# Antibody loops against the RelE toxin

The target is RelE, a bacterial addiction module toxin, though this sequence may cover only one domain of it.

Target sequence: MKPTRRHKQFKKHFKIRIVPNKKLILQFQECLILFKAGHRGYLLNDHALTGKLAGKRAFSVAGNIRVVYEETEDVITFLDIGSHNQVYR

The binder is an antibody Fv, with its heavy and light chains each numbered sequentially.

Starting sequences: VH: EVQLVESGGGVVQPGGSLRLSCAASGFTISYSYMHWVRQAPGKGLEWVSVISGIDGSTYYADSVKGRFSISRDDSKNSLYLQMNSLRTEDTALYYCAKEEIDFDDETEKYTSEIDVWGQGTTVTVSS VL: QSVLTQPPSASGTPGQRVTISCSGSSSNIGSYSVNWYQQLPGTAPKLLIYSNNNRPSGVPDRFSGSKSGTSASLAISGLQSEDEADYYCAALENIFTWVFGGGTKLTVL

Predicted complex (target, then binder):
């Protein structure tokens, strides 16, 4: 499994968008386990992004919550987390 | 310098009502889990109620369900406890308390603790 | 009846090591971290140990915590007279709600 890193924006938005909701924290932990185990596809709805976010990917945490990330040969960087409207606009 | 200041305690007869307030400073109350915890004279700590961060969900100890209502006013950064149908066993010092929650995204460690307490406000229910 | 069980009292002499136990169930201590609180007479509780064994800033290293299964323990080494207080364990009962131990009154002889 490639190492994962977090952009400052991801850390900031995780703290204000996810941490105040304990259910979302637990759901993120479960999704991260699946993501690190390589269970991307349909389990996480992991997909490439288009348009402004071309070259990036996203996966689902719960309902409308997405993680946007960038994957290089050596590292995965989590760029943002939030609702569909928060992360795609 | 997180601070919590309770008020609104007093003496009330059984069956009466009382509303407690807690003014918060040094943090934004709507991003935190906020609690009421009580301590009867000479007794231990008893968890009473919580209101969740942004979504405002509320949870109560069985001993107060249906009688107490926790709420907050985000514009005043204040927490409240409406206490109805009071009983003598509700006599206690009532603390407002803040839960600190963190998730370290690099170690993936979740931590949760009630870390900041006010000095409490006394409620006495007696005839 | 508190959900978490602590001995009602404990005692020691200066310099001794004292332990205070906290017994729960799979739904609380078995599933979630244990926190410990110190309450000096006439004061609000103060966080002493969080996440089973971590000390907040300003808490002396003679205080330590541990957890095994559904039980937890607070240890105080090098007991001092200012350690005379009530001690409470606490844990989540589920992700939203909390339970406290009944408290242990520590006397320093």
């Amino acid at each position: 499994m490639k190492p994962t890193r977090r952009h400052k924006q991801f850390k900031k938005h995780f703290k204000i968008r996810i941490v105040p909701n304990k259910k979302l924290i637990l759901q993120f932990q479960e999704c991260l386990i699946l993501f690190k185990a390589g269970h991307r596809g349909y389990l996480l709805n992991d997909h490439a992004l288009t348009g402004k976010l071309a070259g990036k990917r996203a996966f689902s945490v719960a309902g409308n919550i997405r993680v946007v990330y960038e994957e290089t040969e050596d590292v995965i960087t989590f760029l943002d987390i939030g609702s569909h409207n928060q992360v795609y606009r | 310098e997180v601070q919590l200041v309770e008020s609104g305690g007093g003496v009330v007869q059984p069956g009466g009502s009382l509303r407690l307030s807690c003014a918060a400073s040094g943090f934004t109350i709507s991003y935190s889990y906020m609690h009421w915890v009580r301590q009867a004279p000479g007794k231990g700590l008893e968890w009473v109620s919580v209101i969740s961060g942004i979504d405002g969900s509320t949870y109560y100890a069985d001993s107060v369900k249906g009688r107490f209502s926790i709420s907050r006013d985000d514009s005043k950064n204040s927490l409240y406890l409406q206490m109805n149908s009071l009983r003598t066993e509700d006599t206690a010092l009532y603390y407002c308390a803040k839960e600190e929650i963190d998730f370290d995204d690099e170690t993936e460690k979740y931590t949760s603790e009630i870390d900041v307490w006010g000095q409490g406000t006394t409620v006495t229910v007696s005839s | 009846q508190s959900v978490l069980t602590q001995p009602p009292s404990a005692s020691g002499t200066p310099g001794q090591r004292v332990t205070i136990s906290c017994s729960g169930s799979s739904s609380n201590i078995g599933s979630y971290s244990v926190n410990w609180y110190q309450q000096l007479p006439g004061t609000a509780p103060k966080l002493l140990i969080y996440s089973n064994n971590n000390r907040p800033s300003g808490v002396p290293d003679r205080f330590s915590g541990s957890k095994s299964g559904t039980s937890a323990s607070l240890a105080i080494s090098g007991l001092q007279s200012e350690d005379e207080a009530d001690y409470y364990c606490a844990a989540l009962e589920n992700i939203f709600t909390w339970v406290f131990g009944g408290g242990t009154k520590l006397t320093v002889l």

The target site is mostly helical, running from Phe10 and Phe14 through Val19, Lys22, Lys23, Ile25, Leu26, Phe28, Gln29 and Leu32 to Lys36. Arg6 joins from a strand, and Pro20 and Asn21 from a loop. Below, binder residues are marked heavy or light, and unmarked residues are the target's.

All structures and binding changes here are computational predictions, not observations. Each candidate is built on, and compared with, the best design so far, which I call the parent sequence.

## The CDR-H2 edge and the CDR-H3 loop

Heavy p.Ile54Val/p.Tyr59Asp is worth a look, because it doesn't move predicted binding much. Heavy Val54 rests against Pro20 as the isoleucine does, despite being a carbon smaller. Heavy Tyr59 only grazes Lys23, and the aspartate finds no lasting partner. Light Phe96 also loses touch with Lys23, apparently at little cost. The parent sequence stays.

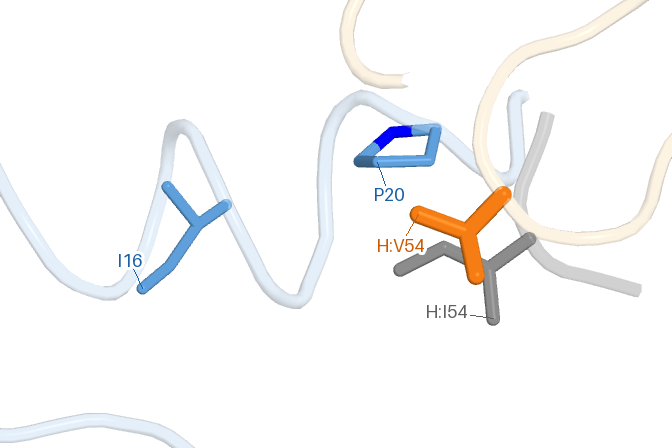
Heavy p.Ile54Val beside Ile16 and Pro20, with the old side chain gray, the new one orange and target residues blue. Only one of the repeated predictions is pictured each time, with dashes for its possible hydrogen bonds; a bond that most other predictions lack is treated as absent in the text.

When you put heavy p.Asp105Tyr/light p.Trp98Asn into the binder, predicted affinity falls. In the parent sequence, heavy Asp105 lies against Arg6 and Lys11 and hydrogen-bonds to Arg6 through its backbone, while light Trp98 just brushes Lys22. The candidate has no reliable modelled pose, so its contacts can't tell us which edit does the damage. Both are dropped.

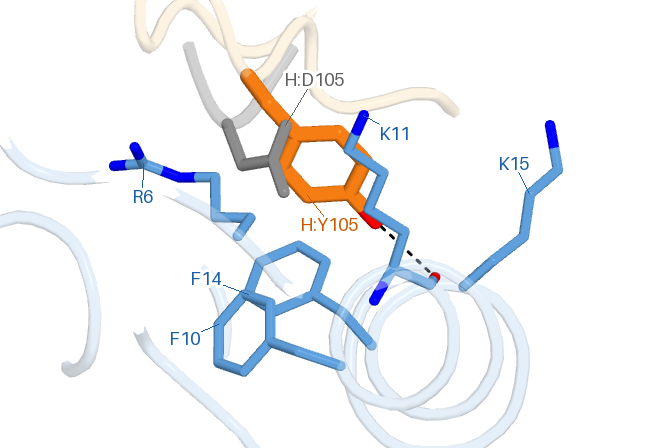
Heavy p.Asp105Tyr with Arg6, Phe10, Lys11, Phe14 and Lys15.

What happens to predicted binding with heavy p.Glu100Arg/p.Ile101Val is that it stays about level. Heavy Glu100 hardly reaches Lys15, and the arginine makes no consistent contact, which may be why a charge reversal passes. Heavy Val101 keeps the isoleucine's contact with Val19 but gives up Lys22. Neither edit carries forward.

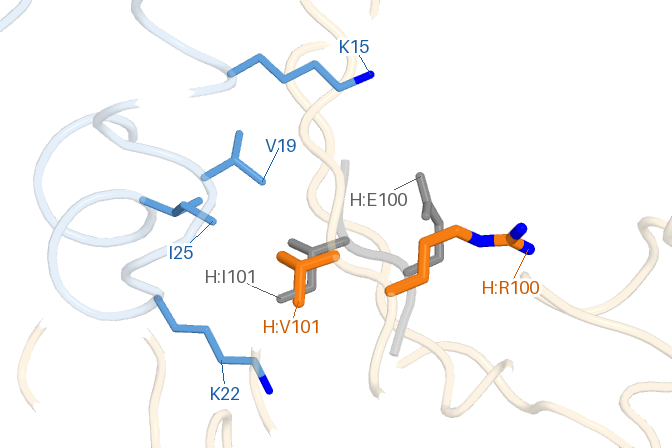
Heavy p.Glu100Arg/p.Ile101Val near Lys15, Val19, Lys22 and Ile25.

## CDR-H1 and CDR-H2 at the target's loop

Heavy p.Tyr33Phe deserves a look, because it is predicted to impair binding severely. Heavy Tyr33 sits against Pro20 and Lys22 and hydrogen-bonds to the backbone of both. Phenylalanine keeps the ring and removes only the hydroxyl, yet the model can no longer place the binder with confidence. That suggests the hydrogen bonding helps fix its position, and the tyrosine stays.

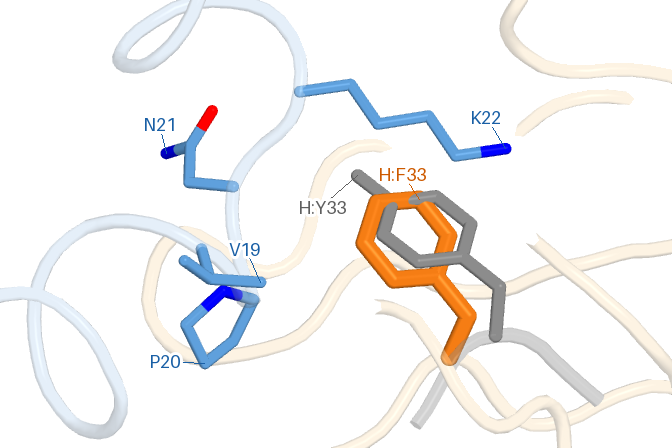
Heavy p.Tyr33Phe beside Val19, Pro20, Asn21 and Lys22.

When you put heavy p.Ile54Val/p.Tyr59Trp into the binder, predicted affinity holds. Heavy Val54 now touches Asn21 as well as Pro20, but the large ring of heavy Trp59 finds no stable contact to replace the tyrosine's faint one with Lys23. The parent sequence is unchanged.

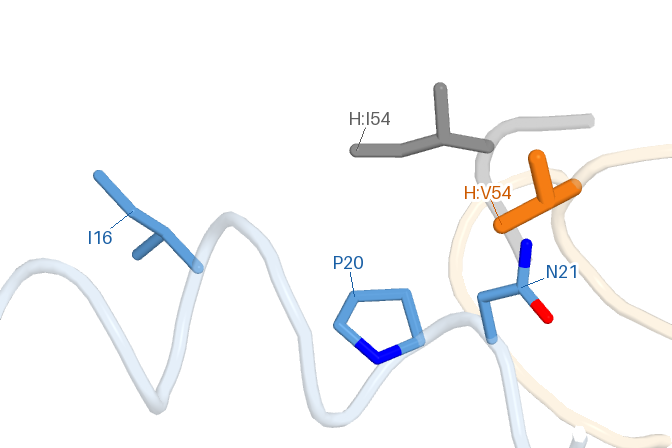
Heavy p.Ile54Val with Ile16, Pro20 and Asn21.

With heavy p.Asp55Val, what happens to computed binding is that it goes down sharply. Heavy Asp55 only skims Asn21, and the valine candidate has no dependable pose, so the contacts don't explain a loss this large. Aspartate often stabilizes tight turns, and it may be shaping CDR-H2 here. It is kept.

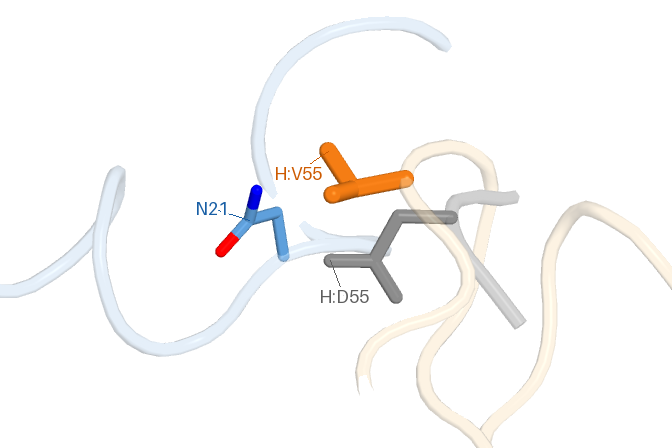
Heavy p.Asp55Val next to Asn21.

Heavy p.Tyr33Arg is worth examining, because it greatly weakens predicted binding. Arginine can donate hydrogen bonds, but it is flexible and brings a positive charge next to Lys22. No convincing pose emerges. As with phenylalanine, the likely problem is losing a rigid ring that holds a hydroxyl against the target backbone. The edit is dropped.

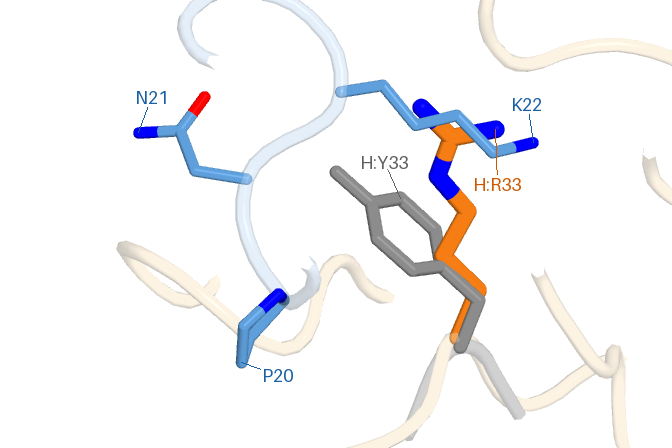
Heavy p.Tyr33Arg, laid onto the parent sequence's pose, with Pro20, Asn21 and Lys22.

## The two flanks of the site

Put heavy p.Glu108Arg/p.Tyr110Arg into the binder and predicted affinity falls steeply. Heavy Glu108 forms salt bridges with Arg6 and Lys36 and leans on Leu32, while heavy Tyr110 covers Ile25. The edits put like charge beside two basic residues and another charge over a hydrophobic one. Either could explain why the model finds no trustworthy pose, and neither is kept.

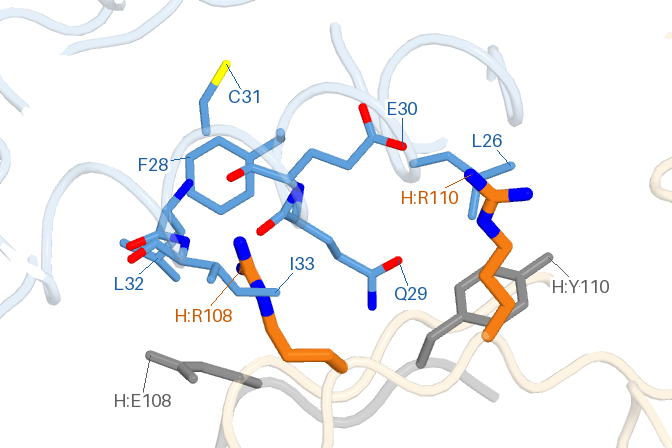
Heavy p.Glu108Arg/p.Tyr110Arg, laid onto the parent sequence's pose, along the target stretch from Leu26 to Ile33.

What happens to modelled binding with heavy p.Tyr59Phe is that it stays put. The marginal contact with Lys23 fades and nothing replaces it. Aspartate, tryptophan and phenylalanine have all appeared here in neutral candidates, so this position seems to lie outside the working interface. The parent sequence stands.

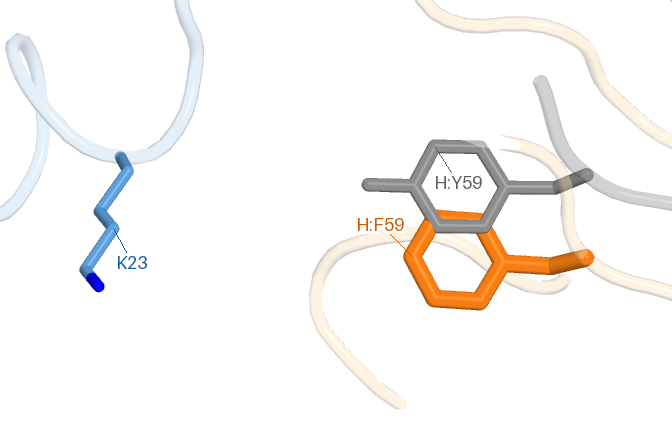
Heavy p.Tyr59Phe near Lys23.

Heavy p.Gly53His/p.Glu108Asp is worth a look, because it greatly improves predicted binding. Heavy Gly53 scarcely reaches Pro20, whereas the histidine hydrogen-bonds to its backbone. Heavy Asp108, though shorter than glutamate, keeps both salt bridges and the Leu32 contact.

The neighbors adjust too. Heavy Tyr33 lets go of Pro20 but keeps Lys22, and heavy Ile54 shifts from Pro20 to Asn21. Heavy Phe103 picks up Ile25, and the backbone of heavy Tyr110 bonds to Gln29. The gain could come from the histidine, a reseated CDR-H3 or both, since neither edit is tested alone. This candidate becomes the parent sequence.

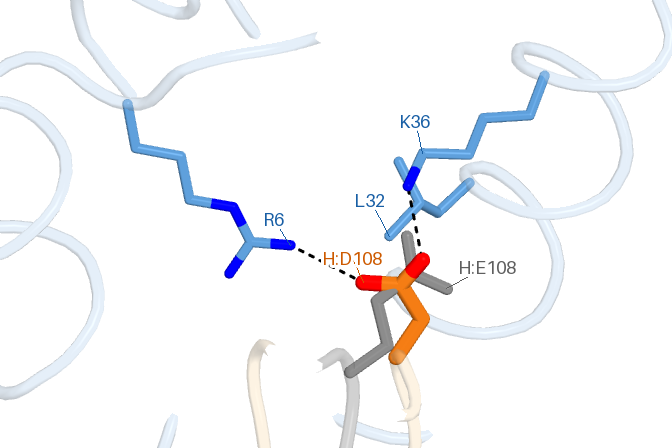
Heavy p.Glu108Asp with Arg6, Leu32 and Lys36.

## Around target Val19 and Lys22

When you put heavy p.Tyr33Gln into the binder, predicted affinity drops a long way. In this parent sequence, heavy Tyr33 lies against Lys22 and bonds to its backbone. Glutamine offers a polar tip without the ring, and the pose becomes uncertain. Taken with phenylalanine and arginine, this suggests the position needs ring and hydroxyl together, so tyrosine remains.

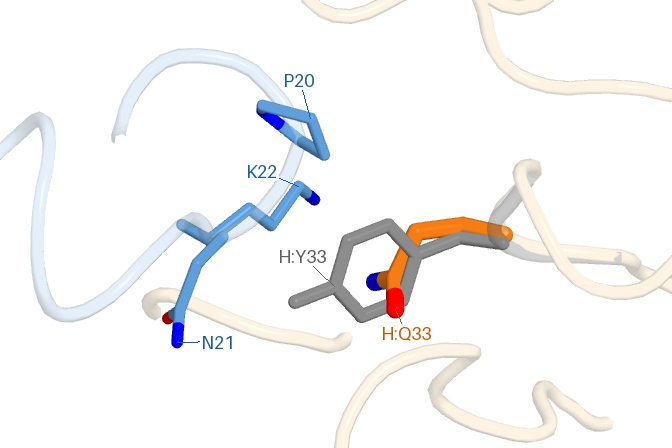
Heavy p.Tyr33Gln, laid onto the parent sequence's pose, by Pro20, Asn21 and Lys22.

What happens to predicted binding with heavy p.Asp102Val is that it goes down. Heavy Asp102 makes only glancing contact with Val19 and Ile25, and valine settles on neither. Further along, heavy Asp105 loses the salt bridge it has with Arg6 in the parent sequence, and the backbone hydrogen bond to Gln29 passes from heavy Tyr110 to heavy Asp108. The cost may therefore lie in CDR-H3's shape. The edit is dropped.

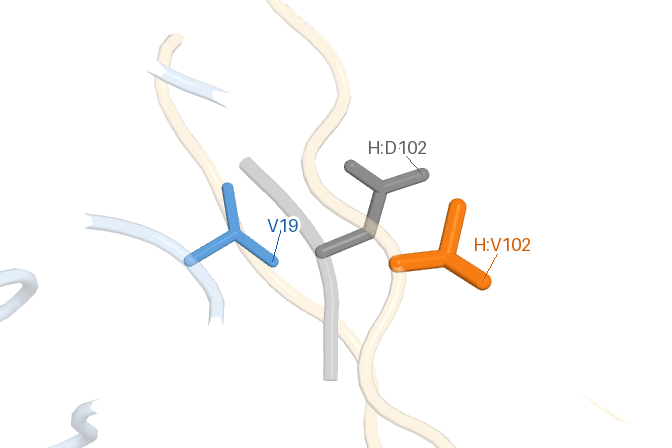
Heavy p.Asp102Val near Val19.

Heavy p.Glu99Val merits a look, because it is predicted to impair binding badly. Heavy Glu99 forms a salt bridge with Lys22, the residue that several binder loops surround. Valine has neither the charge nor the reach for that, and the model reaches no firm pose. The glutamate stays.

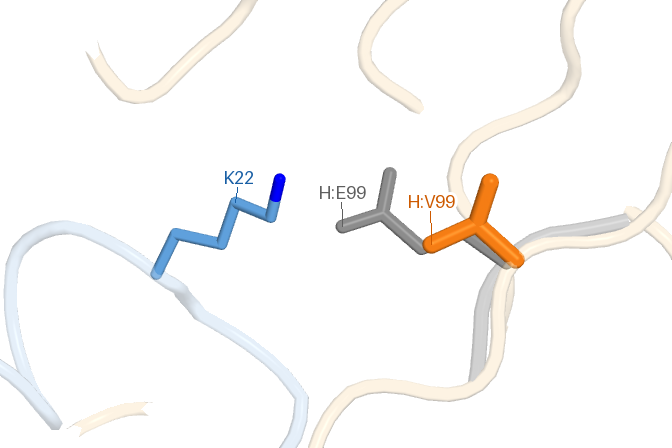
Heavy p.Glu99Val, laid onto the parent sequence's pose, with Lys22.

When you put in heavy p.Glu99Gln instead, computed affinity again falls sharply. This is the cleaner test, because glutamine keeps glutamate's length and can still hydrogen-bond. The pose is unresolved all the same, which points to the negative charge as what Lys22 needs. The parent sequence is retained.

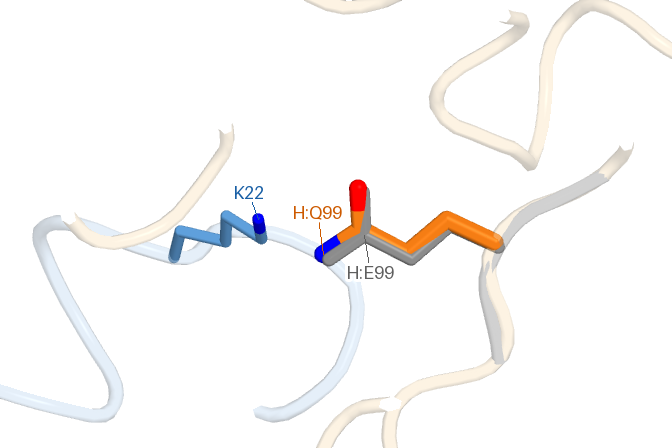
Heavy p.Glu99Gln, laid onto the parent sequence's pose, with Lys22.

What happens to predicted binding with heavy p.Ser112Trp/light p.Leu92Asp is that it declines. Both original residues only brush Lys22, and light Asp92 does no more, forming no salt bridge. Heavy Trp112 spreads over Lys22, Ile25 and Leu26, and heavy Tyr110 gains contact with Gln29. However, heavy Phe103 comes off Ile25 and Phe28, and heavy Asp105 trades its packing on Arg6 for Lys11. The new bulk may displace better contacts, though the light edit could also be responsible. Neither is kept.

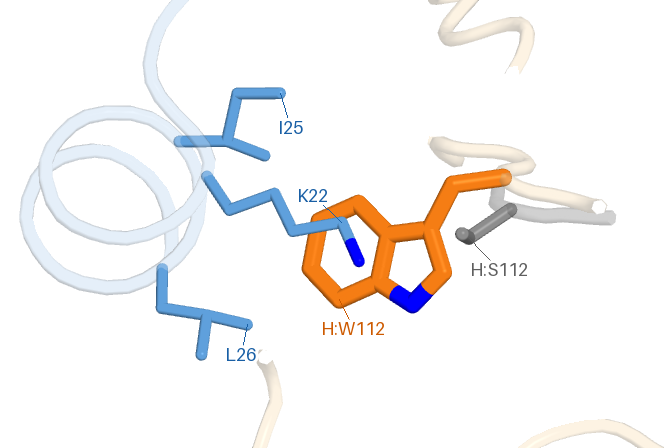
Heavy p.Ser112Trp against Lys22, Ile25 and Leu26.

Heavy p.Ile101Lys is worth a look, because it strongly impairs modelled binding. Heavy Ile101 nestles against Lys22, and the lysine candidate has no reliable pose. Valine was tolerated here in an earlier pair of edits, so the likely trouble is a long, positive side chain beside the target's own lysine. Isoleucine stays.

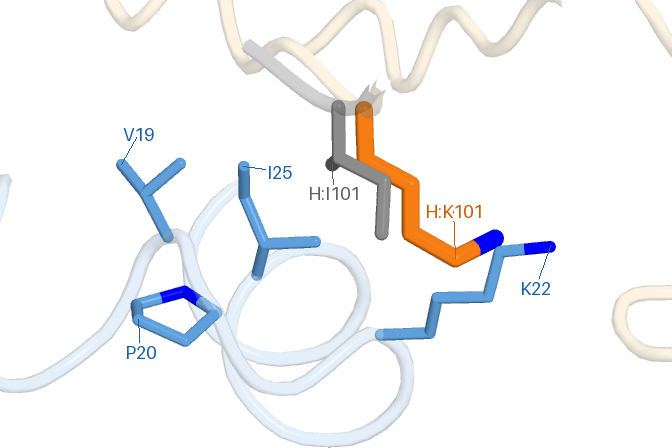
Heavy p.Ile101Lys, laid onto the parent sequence's pose, among Val19, Pro20, Lys22 and Ile25.

## CDR-H3 on the helical face

When you put heavy p.Tyr110Met into the binder, predicted affinity rises. The tyrosine packs only against Ile25, while methionine reaches Lys22, Ile25 and Leu26 and preserves the backbone hydrogen bond to Gln29. A flexible, uncharged chain probably follows this surface better than a flat ring. It covers the same residues as heavy Trp112 did, without disturbing heavy Phe103. This becomes the parent sequence.

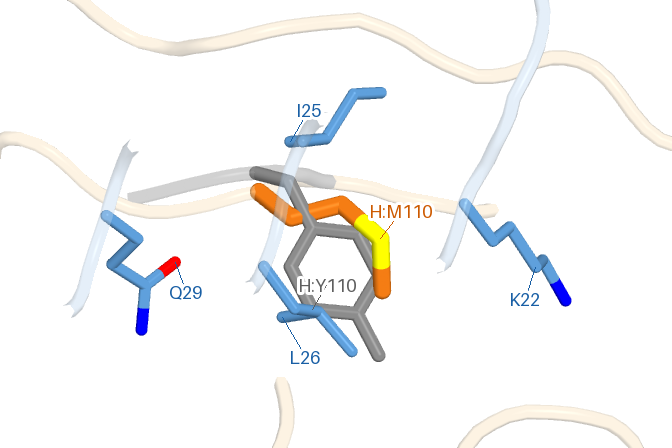
Heavy p.Tyr110Met with Lys22, Ile25, Leu26 and Gln29.

What happens to predicted binding with heavy p.Asp105Trp is that it goes up. The aspartate engages only Arg6, by packing and a salt bridge. Tryptophan still lies against Arg6 and adds Phe10, Phe14, Phe28 and Leu32. Burying that hydrophobic patch appears to outweigh losing the Arg6 salt bridges from both heavy 105 and heavy Asp108. The earlier loss with tyrosine here involved a light-chain edit and a different parent sequence, so it doesn't rule out aromatics. The tryptophan is kept.

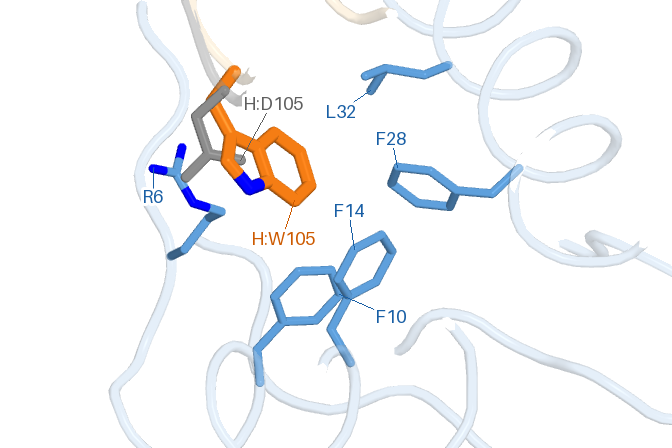
Heavy p.Asp105Trp among Arg6, Phe10, Phe14, Phe28 and Leu32.

## What the target wants

The best design carries heavy p.Gly53His/p.Asp105Trp/p.Glu108Asp/p.Tyr110Met and an unchanged light chain. It is predicted to bind far better than the start, with a confidently modelled interface.

Final sequences: VH: EVQLVESGGGVVQPGGSLRLSCAASGFTISYSYMHWVRQAPGKGLEWVSVISHIDGSTYYADSVKGRFSISRDDSKNSLYLQMNSLRTEDTALYYCAKEEIDFDWETDKMTSEIDVWGQGTTVTVSS VL: QSVLTQPPSASGTPGQRVTISCSGSSSNIGSYSVNWYQQLPGTAPKLLIYSNNNRPSGVPDRFSGSKSGTSASLAISGLQSEDEADYYCAALENIFTWVFGGGTKLTVL

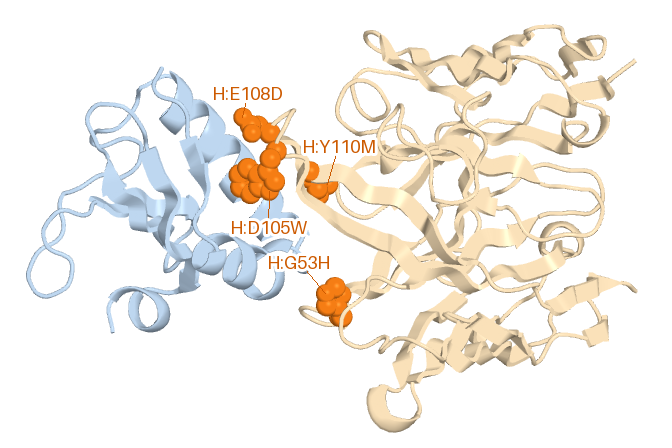
The final complex, with the target pale blue, the binder pale orange and side chains that differ from the start as orange spheres.

The predictions favor enclosing Lys22, with a negative charge at heavy 99, tyrosine at heavy 33 and a branched hydrophobic residue at heavy 101. Light Ile95 and light Phe96 complete that enclosure. Next door, the best design has heavy His53 bonding to the Pro20 backbone.

On the helical face, they favor hydrophobic coverage: methionine at heavy 110 over Ile25 and Leu26, and heavy Phe103 and heavy Trp105 across the patch around Phe14, Phe28 and Leu32. An acid at heavy 108 pairs with Lys36, while salt bridges to Arg6 appear expendable in exchange for good packing.

They argue against neutralizing heavy Glu99, replacing heavy Tyr33 or adding positive charge right beside the target's basic residues. Avoid valine at heavy 55 and heavy 102 too, since these aspartates seem to matter despite little direct contact. Heavy 59 and heavy 100 look tolerant, but show no predicted gain.